# Reshaping a nanobody against ribosome-binding factor A

The starting design is a 120-residue nanobody that lays its CDR3 loop along a strand of its target, bacterial ribosome-binding factor A.

Target sequence: MSFRIQKVNSLIKEQIAEILTRELNLKSGVFLTIVKVDTTKDLRYTRIFISVFPEGDRKYVLTALKNEKINIQKILHNKLHLKIMPKVIFKLDTTEAEADKIEKILRKIKKEDK

Starting nanobody: EVQLAESGGGLVEPGGSLRLSCAASGRPISTFSMGWGRQAPGKQRELVATILINGRTAYVDSVKGRFTISRDNAKNTVYLQMNSLKPEDTAVYYCNAAKQYKNFFFIDSWGQGTQVTVSS

Backbone model:
């Protein structure tokens, strides 16, 4: 269990650095740190925890990642050749409670708008 | 490959100061961007300060103006001067070494941590 998850985390961590450097262009003065990579036990998702500096540019970076998510996912799939390829989710390296609150609000708004 | 050992943590009253040290071995820190993160009980680790290879520094808003990161490449050591400490600064503080590519940082290693407790 933990060995397979550790191997998947290591493979994604190794490749994500090259992919982001090549595929994502951040505006001058904005920095993105990959803090850790954590794959769920069912192998369905890999959470990539990021830190953004300055903090005021968090939304900018998350939007940039969202816009490239499909491309990043495709490149990972092609490079890793995993039988089951987890879906990549980018999460801010802040308190987990703050991220959950934002996600719950966004999901509620989407349900009401449809 | 690079080994990091933190020291200087302890118990301090609100408004007090601490100086953390991070001694590196195995590799020169001059080739890394260095940083400090912290982890409070039950929470995820968060980065709070970074010092780039070129000496430029960056801080999260919650510590800006109170914390100062510095490096001494000759001693292979990184420091975090923490002033005007608050109870919310209570955490285990970890030193990190990161590879830097353009605007991207990839954490290579973390130290074992040093406890900082701010309480009256």
């Amino acid at each position: 269990m933990s060995f397979r998850i550790q191997k998947v985390n290591s493979l994604i961590k190794e490749q994500i650095a090259e992919i982001l450097t090549r595929e994502l262009n951040l505006k001058s003065g904005v920095f993105l740190t990959i803090v850790k990579v954590d794959t769920t036990k069912d192998l369905r998702y890999t959470r990539i925890f990021i830190s953004v500096f300055p903090e005021g540019d968090r939304k900018y970076v998350l939007t940039a990642l969202k816009n490239e998510k499909i491309n990043i996912q495709k490149i990972l799939h092609n490079k890793l050749h995993l039988k089951i390829m987890p879906k990549v989710i980018f999460k801010l390296d802040t308190t987990e409670a703050e991220a959950d609150k934002i996600e719950k609000i966004l999901r509620k708004i989407k349900k009401e708008d449809k | 490959e690079v080994q990091l050992a933190e020291s200087g943590g302890g118990l301090v009253e609100p408004g007090g100061s601490l100086r953390l040290s991070c001694a590196a071995s195995g590799r020169p820190i001059s080739t890394f961007s260095m940083g400090w993160g912290r982890q409070a009980p039950g929470k995820q680790r968060e980065l709070v300060a970074t010092i780039l290879i070129n000496g430029r520094t960056a801080y999260v808003d919650s510590v800006k103006g109170r914390f100062t990161i510095s490096r001494d490449n000759a001693k292979n050591t990184v420091y975090l001067q923490m002033n005007s400490l608050k109870p919310e600064d209570t955490a285990v503080y970890y030193c990190n070494a990161a590879k830097q590519y353009k605007n991207f940082f990839f954490i290579d290693s973390w130290g074992q941590g040093t406890q900082v407790t701010v309480s009256s």

Binder residues Asn103, Phe105 and Ile107 pair backbone to backbone with target Leu32 and Ile34. Between them, binder Phe104 and Phe106 reach toward a target helix, while CDR2 and the framework rest on the neighbouring sheet.

Numbering is sequential along each chain and follows no antibody scheme. All structures and outcomes here come from computation, not experiment. Each variant is made from the baseline, the best design so far.

## Isoleucine 107 to leucine

Problem: Ile107 lies against target Thr33, and its backbone bonds to target Lys13 and Ile34. Should we expect leucine to bind worse?

Solution: Yes, predicted binding is worse, so isoleucine stays. Leucine keeps those bonds and adds target Val35, Glu98 and Ile102, but the pose shifts and framework contacts are lost. Isoleucine branches at its beta carbon, next to the backbone, which may suit a strand better.

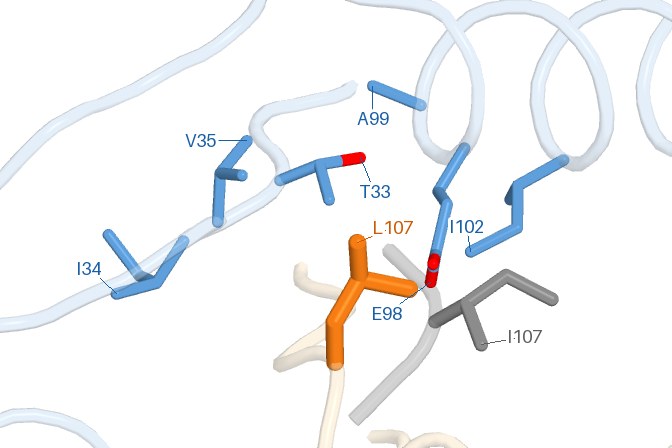
Isoleucine 107 (gray, overlaid on the new pose) to leucine (orange), near target Thr33, Val35 and Ile102 (blue). These views use one predicted model apiece and draw its polar contacts as dashes; the text goes by what most predictions agree on, which may be fewer bonds.

## Phenylalanine 105 to valine, phenylalanine 106 to glycine, isoleucine 107 to phenylalanine

Problem: Phe105 touches target Phe31 and Thr33, Phe106 meets target Ile16, Ala17 and Ile34, and Ile107 meets target Thr33. Is this triple swap better, worse or a tie?

Solution: Far worse in the prediction, with no reliable pose. Flexible glycine could loosen the strand, but the swaps cannot be judged separately.

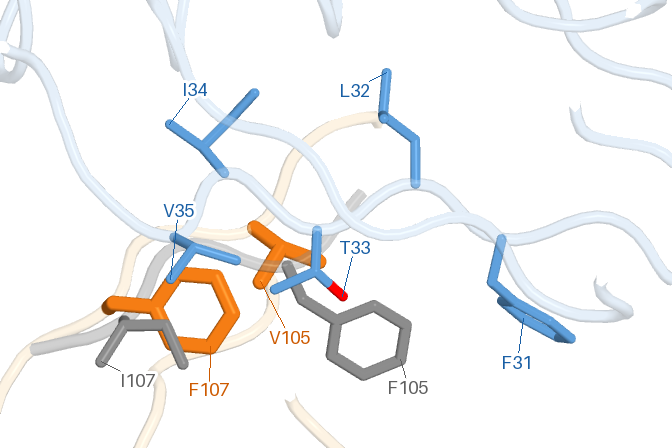
The swaps to Val105 and Phe107, overlaid on the baseline pose along target Phe31 to Val35.

## Phenylalanine 104 to tyrosine

Problem: Phe104 nestles among target Leu20, Thr21, Leu24, Leu26 and Leu32. Is the tyrosine variant predicted to bind less well?

Solution: Yes, less well, and it is dropped. Its placement is uncertain, so contacts cannot explain why.

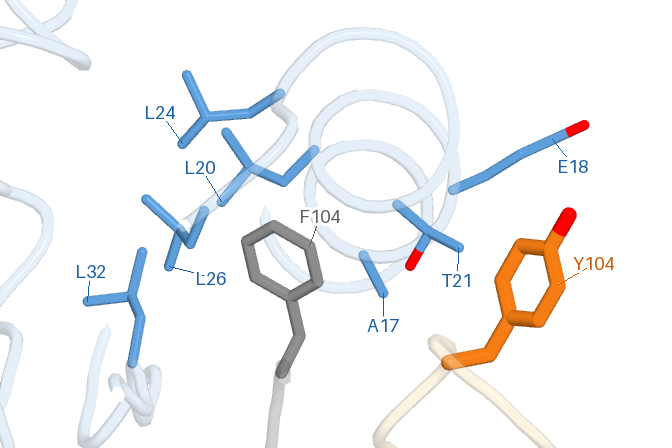
Phenylalanine 104 to tyrosine, overlaid on the baseline pose among target Leu20, Leu24 and Leu32.

## Tyrosine 59 to histidine, phenylalanine 104 to arginine, phenylalanine 106 to leucine

Problem: Tyr59 grazes target Phe53, Phe104 occupies the leucine-rich pocket, and Phe106 bridges the target's helix and strand. Is this variant a predicted improvement?

Solution: No, a large step backward, without a dependable pose. Burying arginine's charge among leucines is one plausible cause, though nothing isolates it.

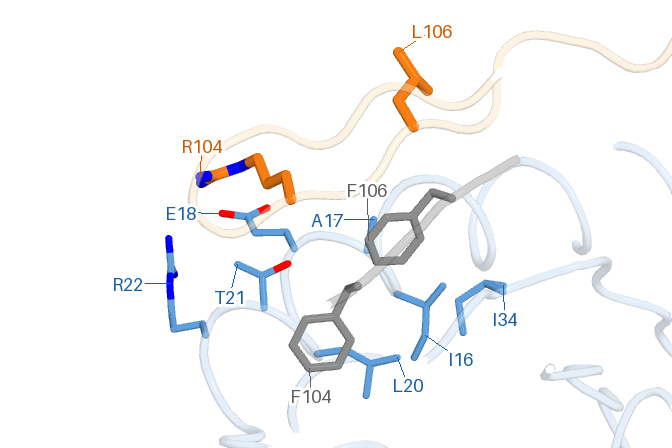
The swaps to Arg104 and Leu106, overlaid on the baseline pose near target Ala17, Leu20 and Ile34.

## Phenylalanine 106 to valine

Problem: Phe106 presses against target Ile16, Ala17 and Ile34. Should valine bind worse than the baseline?

Solution: No, it is predicted to bind better, and this variant becomes the baseline. Val106 touches target Lys13 and Ile34, while binder Tyr101 now reaches target Ala17. A compact, beta-branched residue probably fits this stretch of strand more easily.

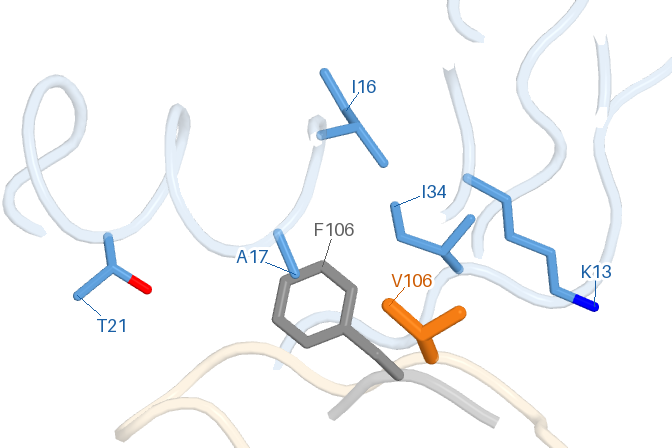
Phenylalanine 106 to valine, beside target Lys13, Ala17 and Ile34.

## Phenylalanine 104 to tyrosine, alongside Val106

Problem: Phe104 still sits among the target's leucines and Thr21. With its new neighbour, does tyrosine rate as better, worse or a tie?

Solution: A predicted tie, so phenylalanine stays. Tyr104 keeps the pocket contacts and hydrogen-bonds to the backbone of target Leu20 and Leu24, perhaps repaying the cost of burying its hydroxyl. The same swap can fare differently as its surroundings change.

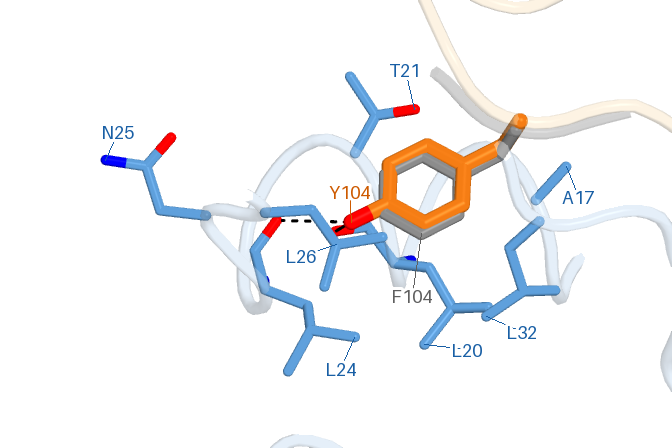
Phenylalanine 104 to tyrosine, with target Leu20, Leu24 and Leu26.

## Phenylalanine 104 to tryptophan

Problem: Phe104's pocket includes target Leu20, Leu26 and Leu32. Does tryptophan bind less well in the model?

Solution: Yes, far less well. Trp104 trades target Leu26 for Ile34, and binder Val60 loses target Glu55. The double ring may be too bulky to settle here.

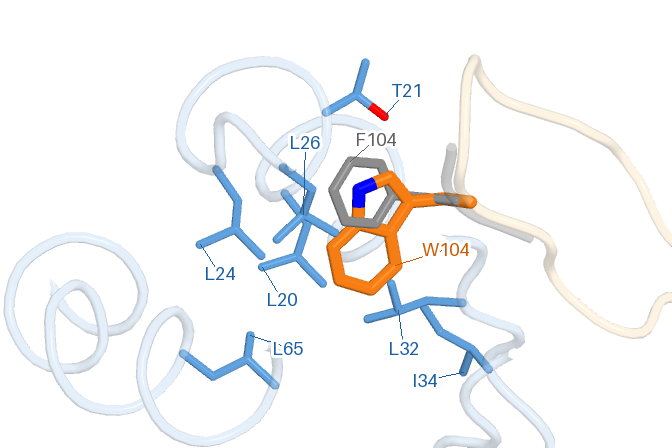
Phenylalanine 104 to tryptophan, among target Leu20, Leu26, Leu32 and Ile34.

## Tyrosine 101 to glutamate

Problem: Tyr101 leans on target Ala17, and its backbone bonds to target Thr21. Is glutamate expected to be an improvement?

Solution: No, roughly equal, and tyrosine is kept. Glu101 only skims the helix, but contacts appear elsewhere, including binder Arg56 against target Phe31, and may compensate.

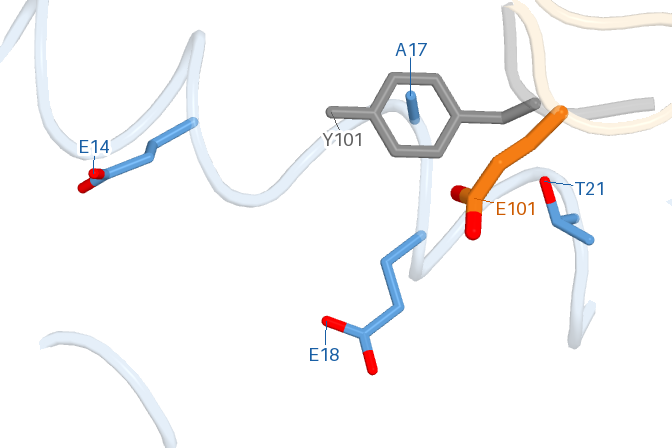
Tyrosine 101 to glutamate, near target Ala17, Glu18 and Thr21.

## Isoleucine 107 to valine

Problem: Ile107 now rests on target Thr33 and Val35. Should the valine variant bind worse?

Solution: No, predicted binding is about the same, and the baseline stands. Val107 gives up target Thr33 but keeps Val35 and the backbone bonds, suggesting that isoleucine's extra carbon matters little.

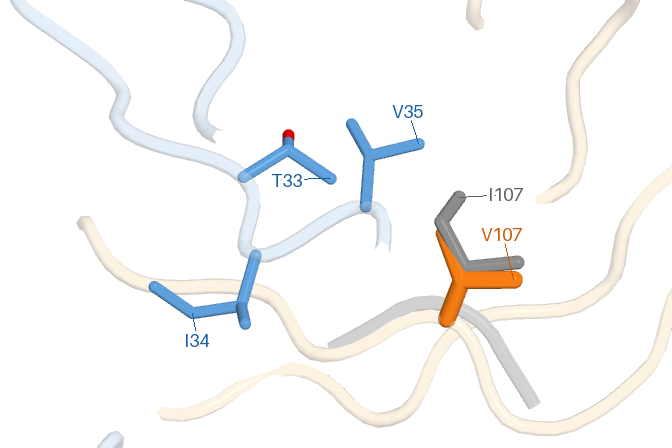
Isoleucine 107 to valine, beside target Thr33, Ile34 and Val35.

## Asparagine 103 to tyrosine

Problem: Asn103 hydrogen-bonds to the backbone of target Val30 and pairs with target Leu32. Which tag fits tyrosine: better, worse or tie?

Solution: Worse, as computed. The backbone pairing survives, but the bond to target Val30 goes, and the ring appears to offer nothing in return.

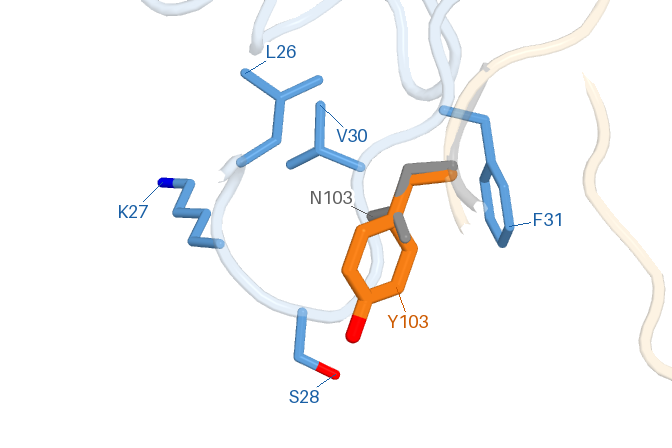
Asparagine 103 to tyrosine, near target Leu26, Val30 and Phe31.

## Isoleucine 107 to leucine, alongside Val106

Problem: Ile107 covers target Thr33 and Val35. On this baseline, is leucine predicted to bind less well?

Solution: Yes, much less well. The pose shifts again, and both Leu107 and binder Leu47 lose target Thr33. Since valine is tolerated, beta branching looks like the useful feature.

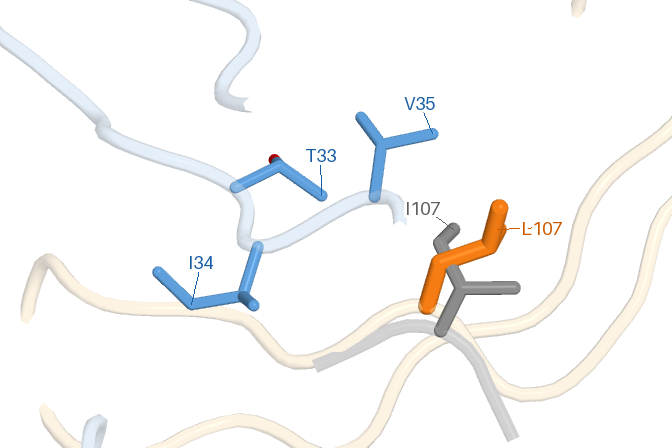
Isoleucine 107 to leucine, with target Thr33, Ile34 and Val35.

## Alanine 58 to leucine

Problem: In CDR2, Ala58 touches target Phe53. Is leucine a predicted improvement?

Solution: Yes, a large one, and it joins Val106 in the baseline. Leu58 spans target Phe31 and Phe53, and binder Arg56 also meets Phe31. The longer side chain likely buries aromatic surface that alanine cannot reach.

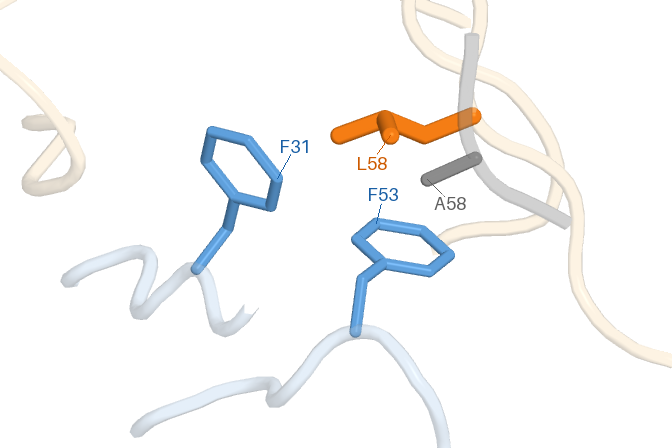
Alanine 58 to leucine, beside target Phe31 and Phe53.

## Leucine 52 to phenylalanine, leucine 58 to glutamine, isoleucine 107 to valine

Problem: Leu52 contacts target Phe31, Leu58 covers target Phe31 and Phe53, and Ile107 meets target Thr33 and Val35. Should this combination bind worse?

Solution: Yes, it is predicted to bind far worse. Phe52 and Gln58 reach the same rings, but Val107 loses target Thr33, and binder Asp61 loses its backbone bond to target Glu55. Valine alone tied earlier, so suspicion falls on polar glutamine or the bulkier Phe52.

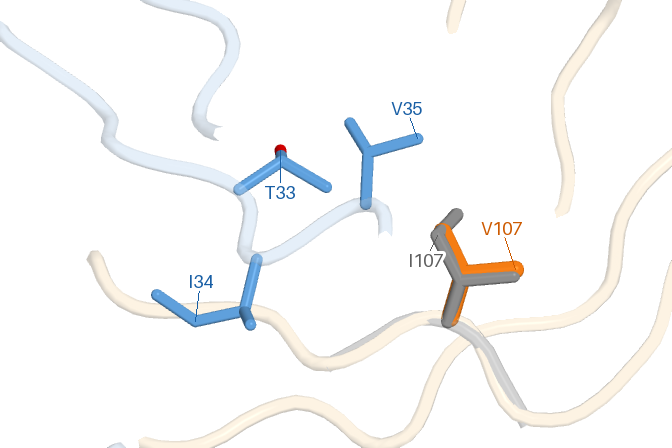
Isoleucine 107 to valine, near target Thr33, Ile34 and Val35.

## Asparagine 103 to arginine

Problem: Asn103 bonds to target Val30 and Leu32 and touches target Phe31. Is arginine better, worse or a tie?

Solution: A tie in the model, leaving the baseline unchanged. Arg103 bonds to the backbone of target Leu26 and Lys27, which may make up for losing Val30.

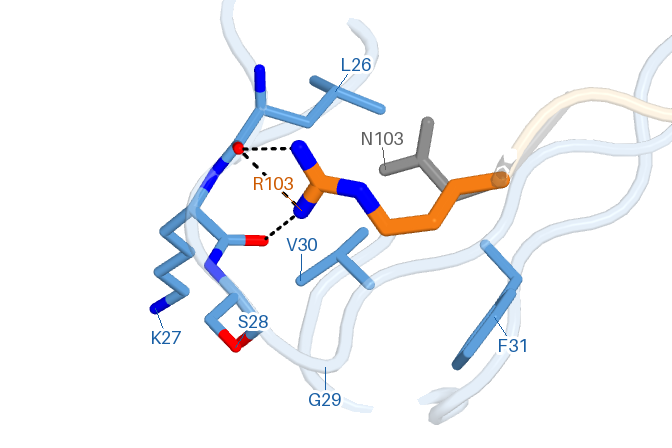
Asparagine 103 to arginine, along target Leu26 to Phe31.

## Asparagine 103 to arginine, phenylalanine 104 to valine, phenylalanine 105 to alanine

Problem: Asn103 bonds to target Val30, Phe104 fills the leucine-rich pocket, and Phe105 lies over target Phe31 and Thr33. Does this variant bind less well in the prediction?

Solution: No, it is predicted to bind better, and all three swaps carry forward. Arg103 keeps only its backbone pairing, Val104 touches target Ala17, Leu20, Thr21 and Leu32, and Ala105 retains its pairing and target Phe31. Binder Gln100 and Tyr101 gain contacts with target Phe31 and Thr21, respectively.

Smaller side chains may let the loop seat more snugly. Arginine alone tied, which points toward the other swaps, but neither can be credited individually.

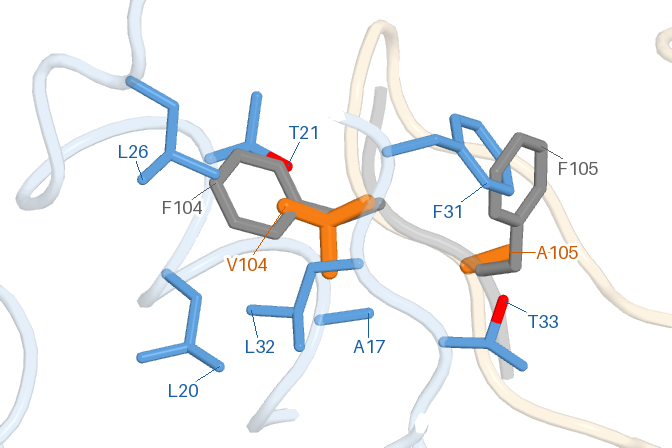
The swaps to Val104 and Ala105, near target Leu20, Thr21, Phe31 and Leu32.

## Leucine 52 to methionine, leucine 58 to isoleucine, tyrosine 59 to histidine

Problem: Both leucines touch target Phe31, and Leu58 also covers target Phe53, which Tyr59 just brushes. Is this variant expected to improve on the baseline?

Solution: No, it is roughly equal and is not kept. Met52 and Ile58 preserve the hydrophobic contacts, which seems sufficient, while His59 makes no lasting contact.

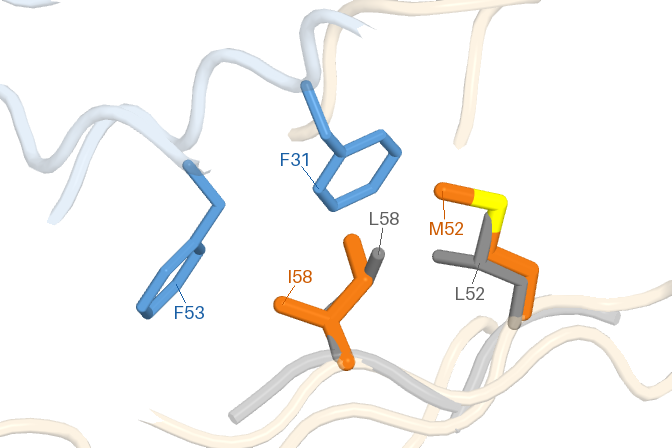
The swaps to Met52 and Ile58, beside target Phe31 and Phe53.

## Arginine 56 to histidine

Problem: Arg56 now hydrogen-bonds to the backbone of target Gly29. Should histidine bind worse?

Solution: No, computed binding is about the same, and arginine remains. His56 has no steady partner, so that bond probably contributes little.

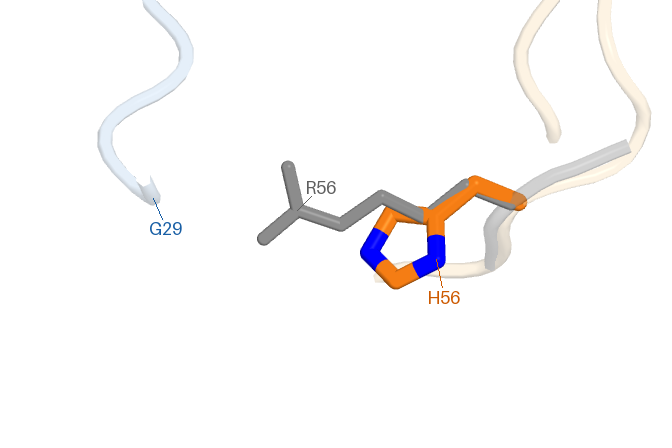
Arginine 56 to histidine, near target Gly29.

## Valine 104 to glutamate, alanine 105 to serine, isoleucine 107 to valine

Problem: Val104 sits against target Leu20 and Leu32, Ala105 against target Phe31, and Ile107 against target Thr33 and Val35. Do these swaps come out better, worse or tied?

Solution: Far worse by prediction, and no trustworthy pose emerges. Charge in the hydrophobic pocket is again a likely culprit, though the other swaps may contribute.

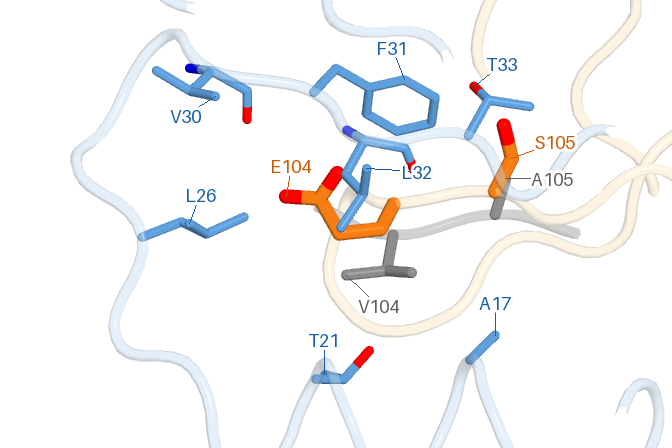
The swaps to Glu104 and Ser105, overlaid on the baseline pose near target Thr21, Phe31 and Leu32.

## Leucine 52 to tyrosine

Problem: Leu52 rests on target Phe31. Is tyrosine predicted to bind less well?

Solution: Yes, less well, so leucine stays. Tyr52 still touches target Phe31, while binder Ala105 loses that contact and binder Arg103 gains it. The larger ring may disturb the local fit, but the contacts give no clear explanation.

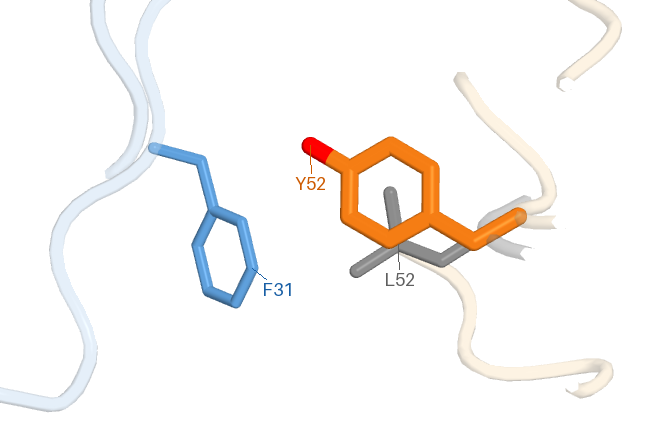
Leucine 52 to tyrosine, beside target Phe31.

## What this target wants from a binder

The best design carries alanine 58 to leucine, asparagine 103 to arginine, phenylalanine 104 to valine, phenylalanine 105 to alanine and phenylalanine 106 to valine. It is predicted to bind far better than the start, with a confidently modelled interface.

Final sequence: EVQLAESGGGLVEPGGSLRLSCAASGRPISTFSMGWGRQAPGKQRELVATILINGRTLYVDSVKGRFTISRDNAKNTVYLQMNSLKPEDTAVYYCNAAKQYKRVAVIDSWGQGTQVTVSS

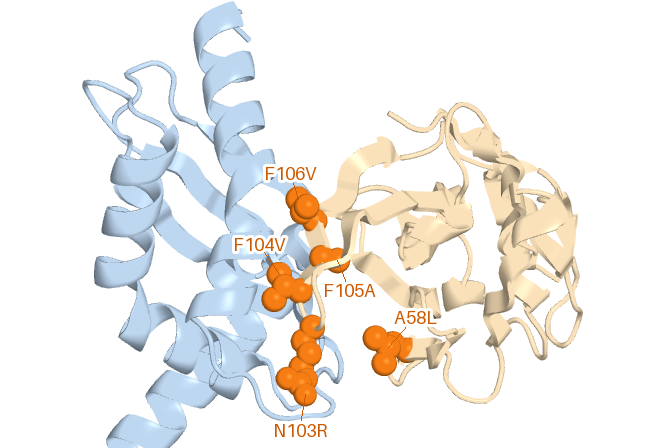
The final complex, with the target pale blue, the binder pale orange and the changed side chains as orange spheres.

The predictions favor a CDR3 strand whose backbone at positions 103, 105 and 107 pairs with target Leu32 and Ile34. Compact hydrophobic side chains suit it: valine at 106, beta-branched isoleucine or valine at 107, and valine at 104 together with alanine at 105. Binder position 103 accepts asparagine or arginine.

In CDR2, they favor a medium-sized aliphatic residue at 58 to cover target Phe31 and Phe53, supported by leucine or methionine at 52. Binder positions 56, 59 and 101 appear more forgiving.

They disfavor leucine at 107, tryptophan at 104 and tyrosine at 52 or 103. Charge at 104, glycine at 106 and glutamine at 58 also look risky, although each appears only alongside other swaps.